# Reading a helical surface with a nanobody

A single tyrosine stands out at this site, the only aromatic ring on a mostly helical surface rich in leucines and polar side chains. It belongs to our target, a DUF309 domain-containing protein from a Leptospiraceae bacterium. Every structure here, and every conclusion about binding, comes from computation and not from measurement.

The target: MQGGDQSPIPRPSPFELERFARAINAQQFYEAHEILEEAWIALGRPRPSFVQGLVQLAAGLEQLKRNNTFGARTLTQRGLENCSLDPSGLPGPAYRFLQEMKEYAEAGFQGPYPEIRHETSSD

The starting nanobody: EVQLVESGGGLVQTGDSLRLSCAASGSSIDFYVLAWFRQAPGKQRELVARVGFSGDAEYADFAKVRFTISRDTAKQTVYLQMSSLRPEDTAVYYCAVIDLAKKYWGQGTQVTVSS

Co-folded model of the target and the binder:
């Protein structure tokens, strides 16, 4: 009926998302992909979904690490599309990561790999 | 940052066809989902069609048979081809970019279908 707390698309646990973030930040992109792919399967393979999108973005970063820039671009585009289409919205740290991934791909994957950062602590 | 300008609206007769265009500038649309929405007087804005990078499109039920969304990456333009128009299709039609669950809107173009 509608997106929101009472009827959301199923989401990975906070623990699974933290494991994903740590793997991304350690540039262990294959492991990051596996963590959320397992979660995505357990959730019933929801489509389109933010979790499917993150799986594809991790796969894109792994392809980039293997010097497959065409594969990296394709997976990044599909991943961002899936994140854009999930009606339940995006958590704040994921949103920043997705923005950085978009900018990274637009710049031709130049510079350091994007990272997932928690919200800034107090001043 | 992306700017959207719709065109192609106007007054037409029942049964006519009409092609709407939406020119995007300011940013590349390579990483956006593109959509058309419409809003009739006194109604909420509703999805007509959307299209992703792969060319996969999704349509509202009322649009499935009569309308076609497409994109032209080289011209940075999205189109809505409308056929067999009916008076209930009368609305302001808005082009939209869907960027990470946020929507950015053009100013809209009026389509009026007379009996």
């Amino acid at each position: 009926m509608q997106g929101g707390d009472q009827s959301p698309i199923p989401r990975p646990s906070p623990f699974e998302l933290e494991r994903f973030a740590r793997a991304i930040n350690a540039q262990q992109f294959y492991e990051a992909h596996e963590i959320l792919e397992e979660a995505w399967i357990a959730l019933g393979r929801p489509r389109p979904s933010f979790v499917q999108g993150l799986v594809q973005l991790a796969a894109g970063l792994e392809q980039l690490k293997r010097n497959n820039t065409f594969g990296a671009r394709t997976l990044t585009q599909r991943g961002l599309e899936n994140c854009s289409l999930d009606p339940s919205g995006l958590p704040g740290p994921a949103y920043r990561f997705l923005q950085e991934m978009k900018e990274y791909a637009e710049a031709g994957f130049q510079g350091p790999y994007p990272e997932i950062r928690h919200e800034t602590s107090s001043d | 940052e992306v700017q959207l300008v719709e065109s192609g609206g106007g007054l037409v007769q029942t049964g006519d066809s009409l092609r709407l265009s939406c020119a995007a500038s300011g940013s590349s649309i390579d990483f956006y989902v593109l959509a058309w929405f419409r809003q009739a007087p006194g109604k909420q804005r509703e999805l007509v069609a959307r299209v992703g990078f792969s060319g996969d499109a999704e349509y509202a039920d009322f649009a499935k048979v009569r309308f076609t969304i497409s994109r032209d990456t080289a011209k940075q333009t999205v189109y809505l081809q409308m056929s067999s128009l009916r008076p209930e299709d009368t609305a302001v039609y808005y082009c939209a970019v869907i960027d990470l669950a946020k929507k950015y809107w053009g100013q809209g173009t009026q389509v009026t279908v007379s009996s």

Residues are numbered sequentially along each chain, not by an antibody scheme. Each variant is built from the current lead, the best design up to that point, and compared with it.

## 1. Position 29

The binder's Ile29, in CDR1, has no steady partner on the target. Does swapping isoleucine 29 to serine push affinity up or down?

Up, the prediction says, and this variant becomes the current lead. Ser29 hydrogen-bonds to the target's Glu106, so a small hydroxyl probably suits this charged spot better than a greasy branch. Elsewhere, the binder's Ser54 gains a hydrogen bond to target Glu81, while its Phe31 leaves Arg73.

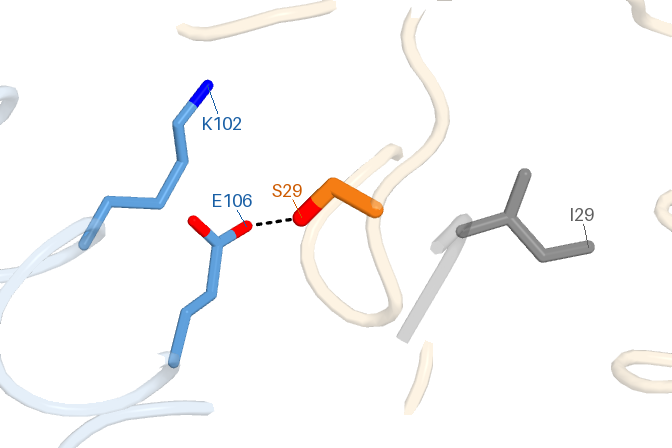
Isoleucine 29 to serine, with the old side chain in gray, the new one in orange, and target Lys102 and Glu106 in blue. Only one of the repeated predictions is pictured each time, with dashes for its possible hydrogen bonds; a bond that most other predictions lack is treated as absent in the text.

## 2. Positions 31 and 99

The binder's Phe31 rests against target Gln77, Leu80, Lys102, Ala105 and Glu106, and its Asp99, in CDR3, forms a salt bridge with Lys102. How do phenylalanine 31 to leucine and aspartate 99 to proline compare with the current lead?

They probably underperform it badly. No reliable pose emerges. A broad ring and a charge vanish together, so the blame can't be divided.

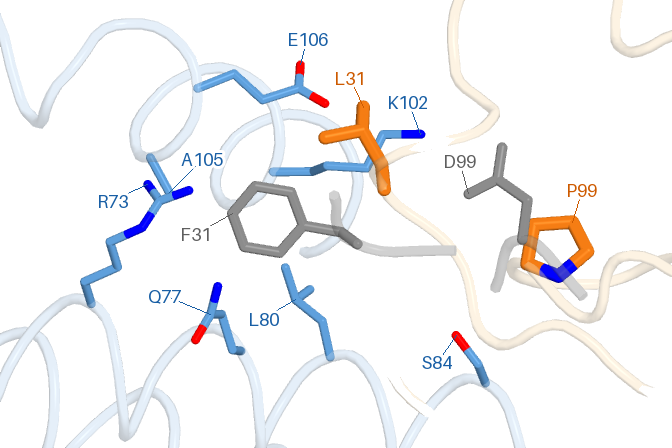
Phenylalanine 31 to leucine and aspartate 99 to proline, overlaid on the earlier pose near target Leu80, Lys102 and Glu106.

## 3. Positions 31 and 100

The binder's Leu100 nestles against target Tyr95, Leu98 and Gln99, its backbone hydrogen-bonded to Ser84. What happens when leucine 100 to tyrosine joins phenylalanine 31 to tryptophan, in the patch by target Leu80?

Predicted affinity falls, and the binder's placement becomes uncertain. Either larger side chain could be crowding its neighbors.

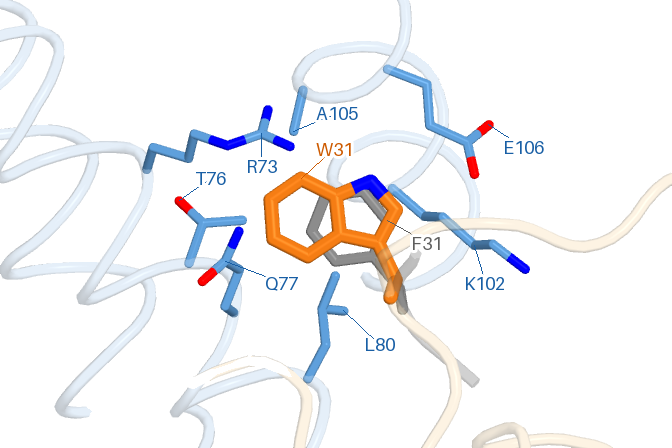
Phenylalanine 31 to tryptophan, among target Gln77, Leu80, Lys102 and Glu106.

## 4. Position 30

The binder's Asp30 makes a salt bridge with target Arg73. Which way does aspartate 30 to leucine move affinity?

Neither way, by the prediction, so the current lead stays. The salt bridge goes, and Leu30's backbone hydrogen-bonds to target Glu106. The charge pair seems dispensable, or else the new bond compensates.

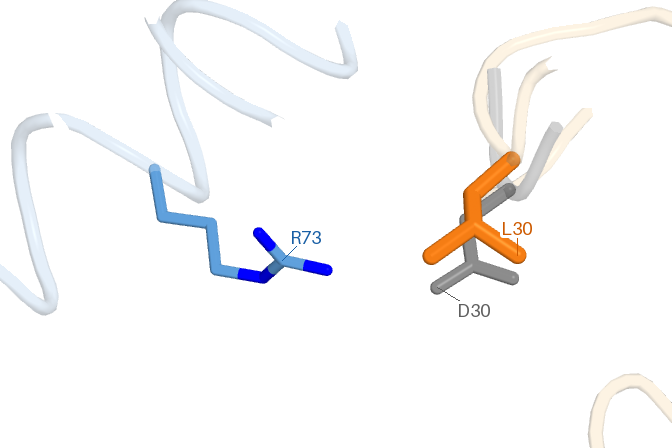
Aspartate 30 to leucine, beside target Arg73.

## 5. Positions 29 and 53

The binder's Ser29 bonds to target Glu106, and its Phe53, in CDR2, leans on Gln77 and Glu81. How do serine 29 to glycine and phenylalanine 53 to tyrosine measure up?

They probably match the current lead, and aren't kept. Gly29 only grazes target Lys102 and Glu106, and Tyr53 skims Arg73, Gln77 and Glu81. A new backbone hydrogen bond from the binder's Asp30 to Glu106 may offset the lighter contacts.

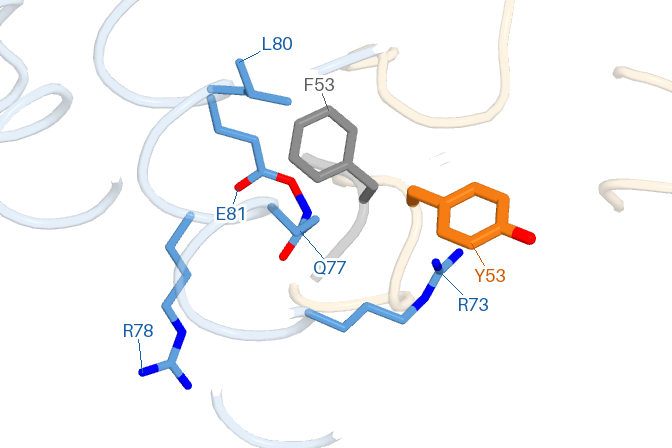
Phenylalanine 53 to tyrosine, near target Arg73, Gln77 and Glu81.

## 6. Position 100

The binder's Leu100 sits against target Tyr95, Leu98 and Gln99. What does leucine 100 to tyrosine do on its own?

Predicted affinity falls steeply, with no dependable pose. The niche appears to fit a compact, branched hydrocarbon better than a long ring with a polar tip.

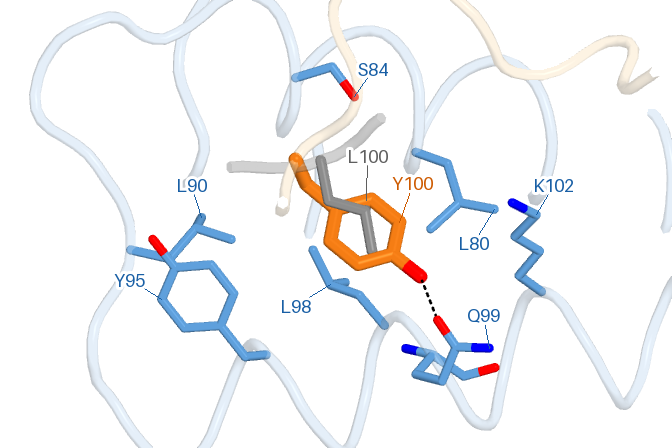
Leucine 100 to tyrosine, by target Ser84, Tyr95, Leu98 and Gln99.

## 7. Position 31

The binder's Phe31 spans the target from Gln77 and Leu80 to Lys102, Ala105 and Glu106. Would phenylalanine 31 to lysine send affinity up or down?

Far down, in the model, which can't settle on a placement. Lysine might seem a match for target Glu106, but it probably covers the nonpolar surface poorly and brings positive charge close to Lys102.

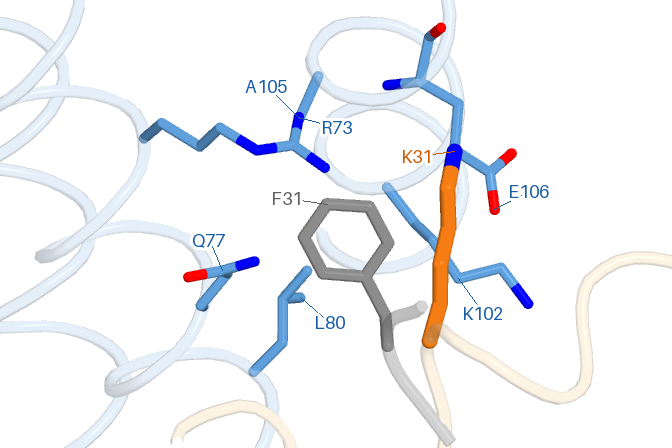
Phenylalanine 31 to lysine, overlaid on the earlier pose near target Leu80, Lys102 and Glu106.

## 8. Positions 98 and 100

The binder's Ile98 touches target Ser84, and its Leu100 occupies the niche by Tyr95. How does the pairing of isoleucine 98 to tyrosine and leucine 100 to phenylalanine fare?

It is expected to fall far short of the current lead. There is no trustworthy pose to inspect, though the added rings may simply be too bulky for this stretch of CDR3.

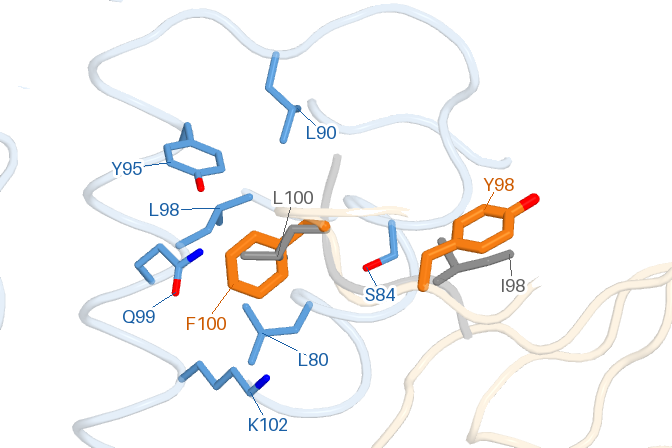
Isoleucine 98 to tyrosine and leucine 100 to phenylalanine, near target Ser84, Tyr95 and Leu98.

## 9. Positions 29 and 52

The binder's Ser29 bonds to target Glu106, while its Gly52 just brushes Glu81. What becomes of affinity with serine 29 to threonine and glycine 52 to alanine?

It is predicted to fall. Ala52 presses on target Glu81 and the binder's Leu100 reaches Leu80, but Thr29 finds no steady partner and the binder's Ser54 loses its hydrogen bond to Glu81. The lost polar contacts may outweigh the extra packing.

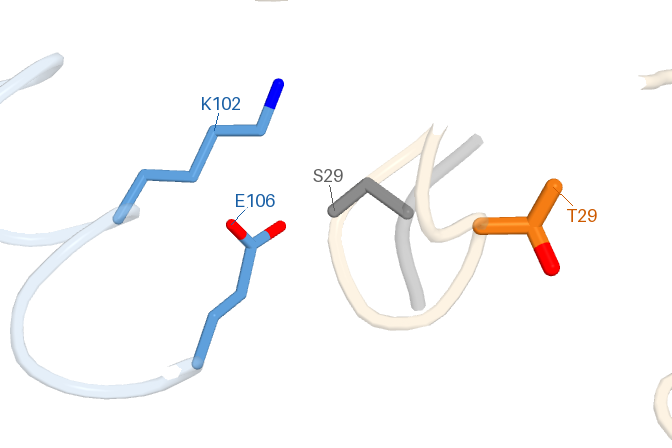
Serine 29 to threonine, near target Lys102 and Glu106.

## 10. Positions 31 and 52

The binder's Phe31 covers the patch around target Leu80, and its Gly52 lies close to Glu81. Do phenylalanine 31 to leucine and glycine 52 to aspartate raise or lower affinity?

They lower it sharply in the prediction, leaving the pose unresolved. Aspartate could repel target Glu81 and leucine could cover too little surface, but neither swap is tested alone.

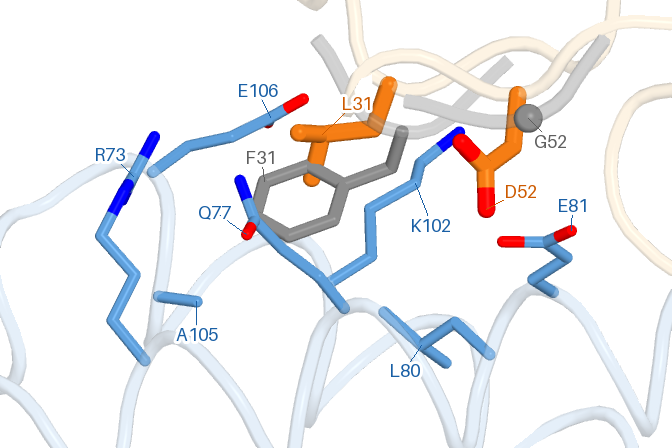
Phenylalanine 31 to leucine and glycine 52 to aspartate, overlaid on the earlier pose near target Leu80, Glu81 and Lys102.

## 11. Position 99

The binder's Asp99 pairs with target Lys102. How does aspartate 99 to serine stand against the current lead?

It probably trails by a wide margin, and no convincing complex forms in the model. Serine is polar but short and uncharged, so this lone swap suggests that the salt bridge is an anchor.

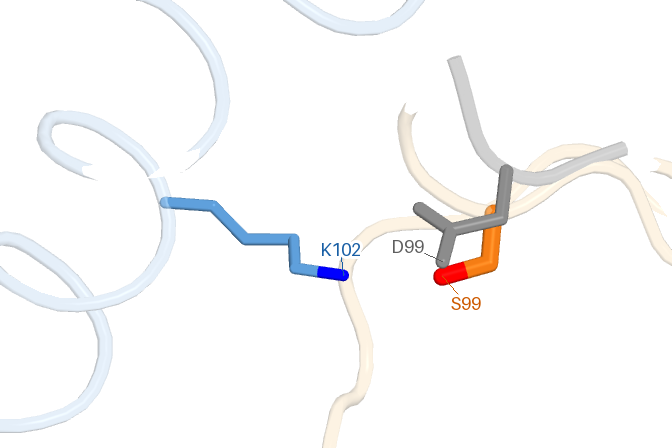
Aspartate 99 to serine, overlaid on the earlier pose beside target Lys102.

## 12. Position 30

The binder's Asp30 is still paired with target Arg73. What happens to affinity with aspartate 30 to proline?

Modelled affinity drops. Pro30 only skims target Glu106, and the binder's Ser54 loses its bond to Glu81. Since leucine is tolerated here, the likelier culprit is proline's rigid backbone, which has no amide hydrogen to donate.

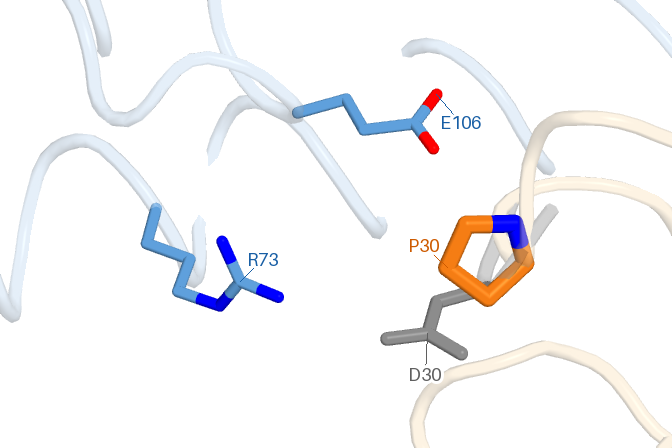
Aspartate 30 to proline, near target Arg73 and Glu106.

## 13. Positions 52 and 100

The binder's Gly52 grazes target Glu81, and its Leu100 lies against Tyr95, Leu98 and Gln99. Up or down for glycine 52 to alanine with leucine 100 to phenylalanine?

Well down, the computation says, with no reliable placement. That fits a dislike of rings at position 100, although alanine may contribute.

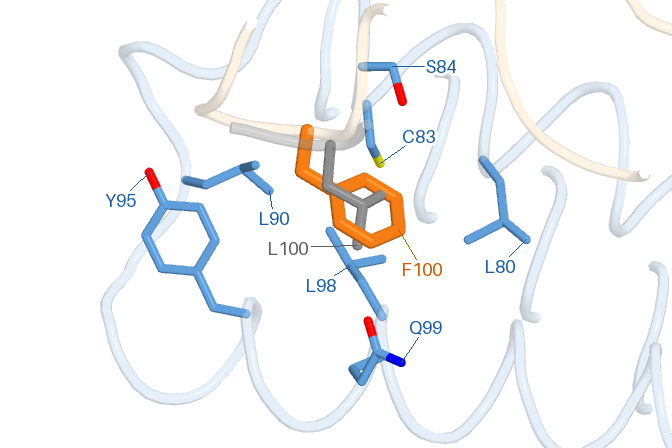
Leucine 100 to phenylalanine, by target Ser84, Tyr95, Leu98 and Gln99.

## 14. Positions 32 and 56

The binder's Tyr32 makes only glancing contact with target Lys102, and its Asp56 has no steady partner. How do tyrosine 32 to isoleucine and aspartate 56 to asparagine compare?

They probably outperform the current lead by a wide margin, and both are carried forward. Ile32 settles against target Leu80, Glu81 and Lys102, while Asn56 brushes Arg78 and Glu81. The binder's Ser29 trades Glu106 for Lys102, its Asp30 backbone also bonds to Lys102, and its Phe31 leaves Gln77 and Leu80.

Snugger packing and less negative charge near target Glu81 are both plausible causes, and this variant can't separate them.

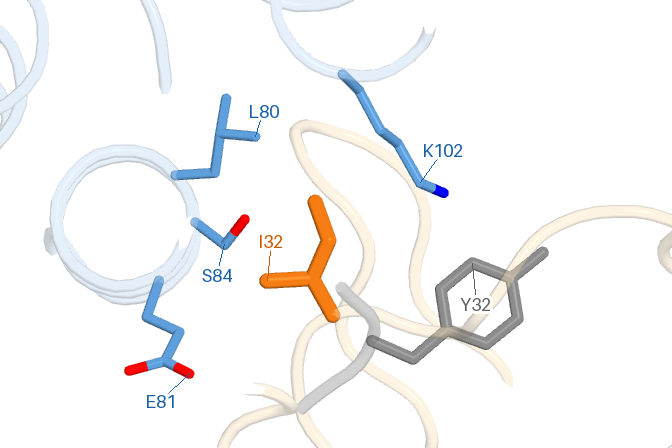
Tyrosine 32 to isoleucine, among target Leu80, Glu81 and Lys102.

## 15. Positions 50 and 100

The binder's Arg50 lies along target Leu85, and its Leu100 bonds through the backbone to Ser84 while filling the Tyr95 niche. What follows from arginine 50 to threonine and leucine 100 to proline?

Expected affinity plunges, and the pose becomes uncertain. Threonine may not reach target Leu85, and proline may distort the loop that meets Ser84.

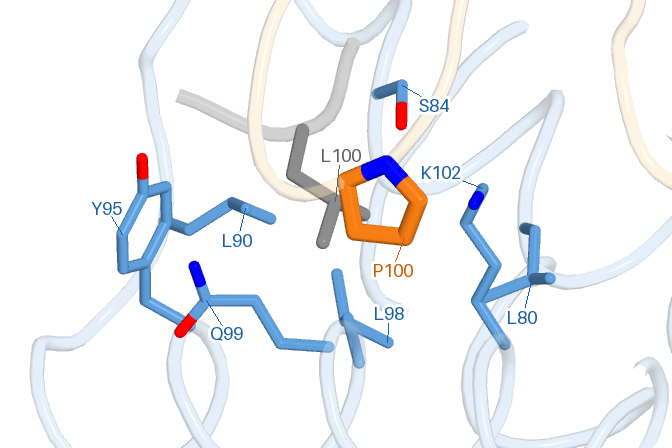
Leucine 100 to proline, near target Ser84, Tyr95 and Leu98.

## 16. Positions 30 and 52

The backbone of the binder's Asp30 now bonds to target Lys102 and Glu106, and its Gly52 still grazes Glu81. Which way do aspartate 30 to serine and glycine 52 to arginine tip affinity?

Down, according to the model. Arg52 gains a salt bridge with target Glu81 and a hydrogen bond to Asn82, but the pose shifts. The binder's Ser30 backbone bonds to Gln77, and its Phe31 meets Thr76, Gln77 and Leu80. Meanwhile its Ile32 leaves Leu80 and Glu81, and its Ser29 lets go of Lys102. The new bridge apparently doesn't repay those losses.

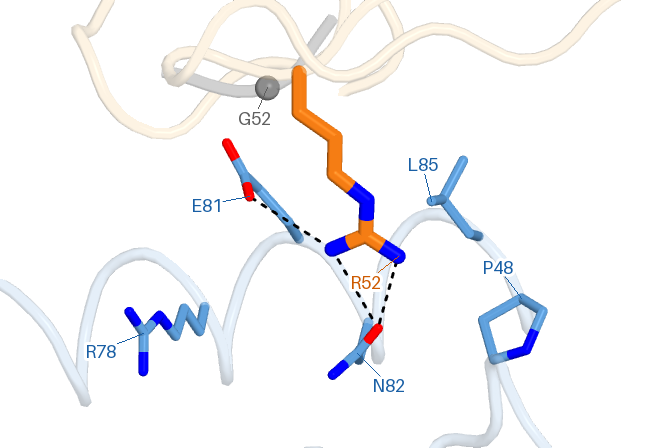
Glycine 52 to arginine, near target Glu81, Asn82 and Leu85.

## 17. Position 53

The binder's Phe53 covers target Gln77, Leu80 and Glu81, with a backbone hydrogen bond to Glu81. How does phenylalanine 53 to asparagine perform?

It probably does far worse than the current lead. Asn53 keeps only the backbone bond, and the binder shifts. Its Asp30 turns to target Arg73 and Gln77, its Ser29 and Asp30 release Lys102, and its Ile32 leaves Leu80. A ring here seems to help seat the binder, consistent with the tyrosine variant holding level.

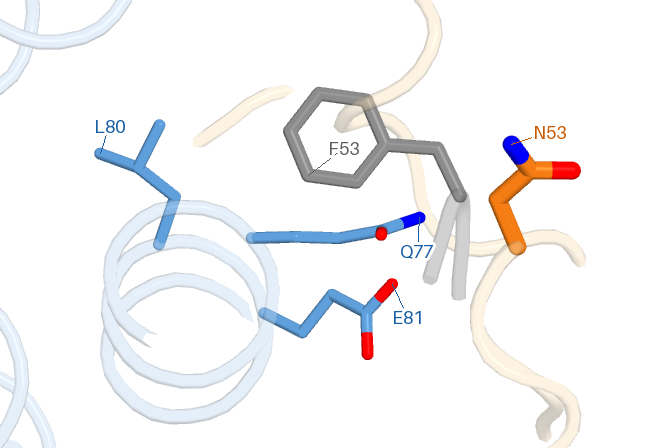
Phenylalanine 53 to asparagine, beside target Gln77, Leu80 and Glu81.

## 18. Positions 32 and 101

The binder's Ile32 fits against target Leu80, Glu81 and Lys102, and its Ala101 touches Tyr95. What happens with isoleucine 32 to leucine and alanine 101 to leucine?

Predicted affinity falls a long way. Leu101 reaches target Pro87, Leu90 and Tyr95, but Leu32 has no steady contact. In the shifted pose, the binder's Phe31 moves onto Gln77, Leu80 and Lys102, and its Phe53 stops resting on Leu80 and Glu81. Either the altered branching at 32 or the bulk at 101 could be responsible.

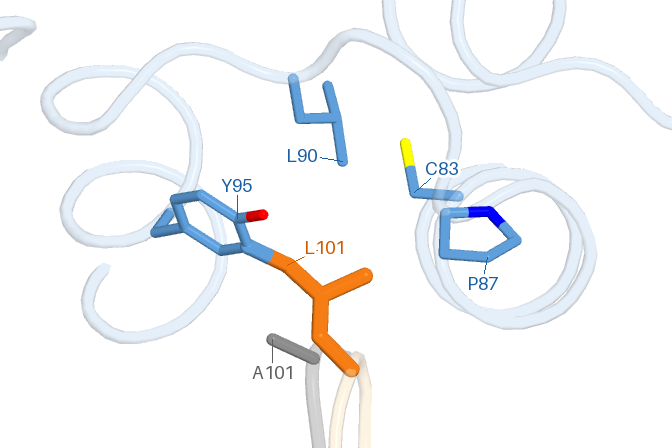
Alanine 101 to leucine, near target Pro87, Leu90 and Tyr95.

## What this target wants

The best design is variant 14, which carries isoleucine 29 to serine, tyrosine 32 to isoleucine and aspartate 56 to asparagine. It has a confidently modelled interface and is predicted to bind far better than the start.

Its sequence: EVQLVESGGGLVQTGDSLRLSCAASGSSSDFIVLAWFRQAPGKQRELVARVGFSGNAEYADFAKVRFTISRDTAKQTVYLQMSSLRPEDTAVYYCAVIDLAKKYWGQGTQVTVSS

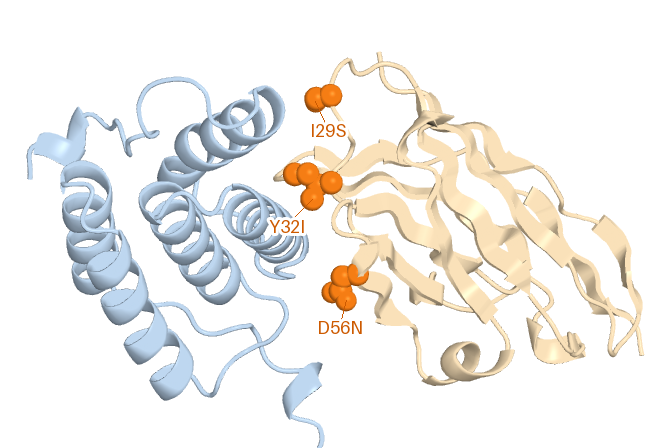
The final complex, with the target pale blue, the binder pale orange, and side chains that differ from the start as orange spheres.

In the binder's CDR3, the predictions favor aspartate at 99 to pair with target Lys102, and leucine at 100 for the niche formed by Tyr95, Leu98 and Gln99. The flanking Ile98 and Ala101 rest on target Ser84 and Tyr95, respectively.

Around target Leu80 and Glu81, they favor a binder with isoleucine at 32, an aromatic ring at 53, glycine at 52 and a hydrogen-bonding serine at 54. Neutral asparagine at 56 belongs to this arrangement, though its own contribution is unknown. The binder's Val33 and Arg50 cover target Leu85.

In CDR1, the models prefer a small residue at 29, and position 30 ends up bonding through its backbone to target Lys102 and Glu106. Every variant replacing the binder's Phe31 fares worse, although all precede the rearrangement in which it loses contacts.

The predictions argue against rings at binder position 100, proline at 30, lysine at 31, a small polar residue at 53 and loss of the charge at 99. They also discourage chasing a new contact at the edge of the site when it comes with a looser hold on target Leu80, Glu81 and Lys102.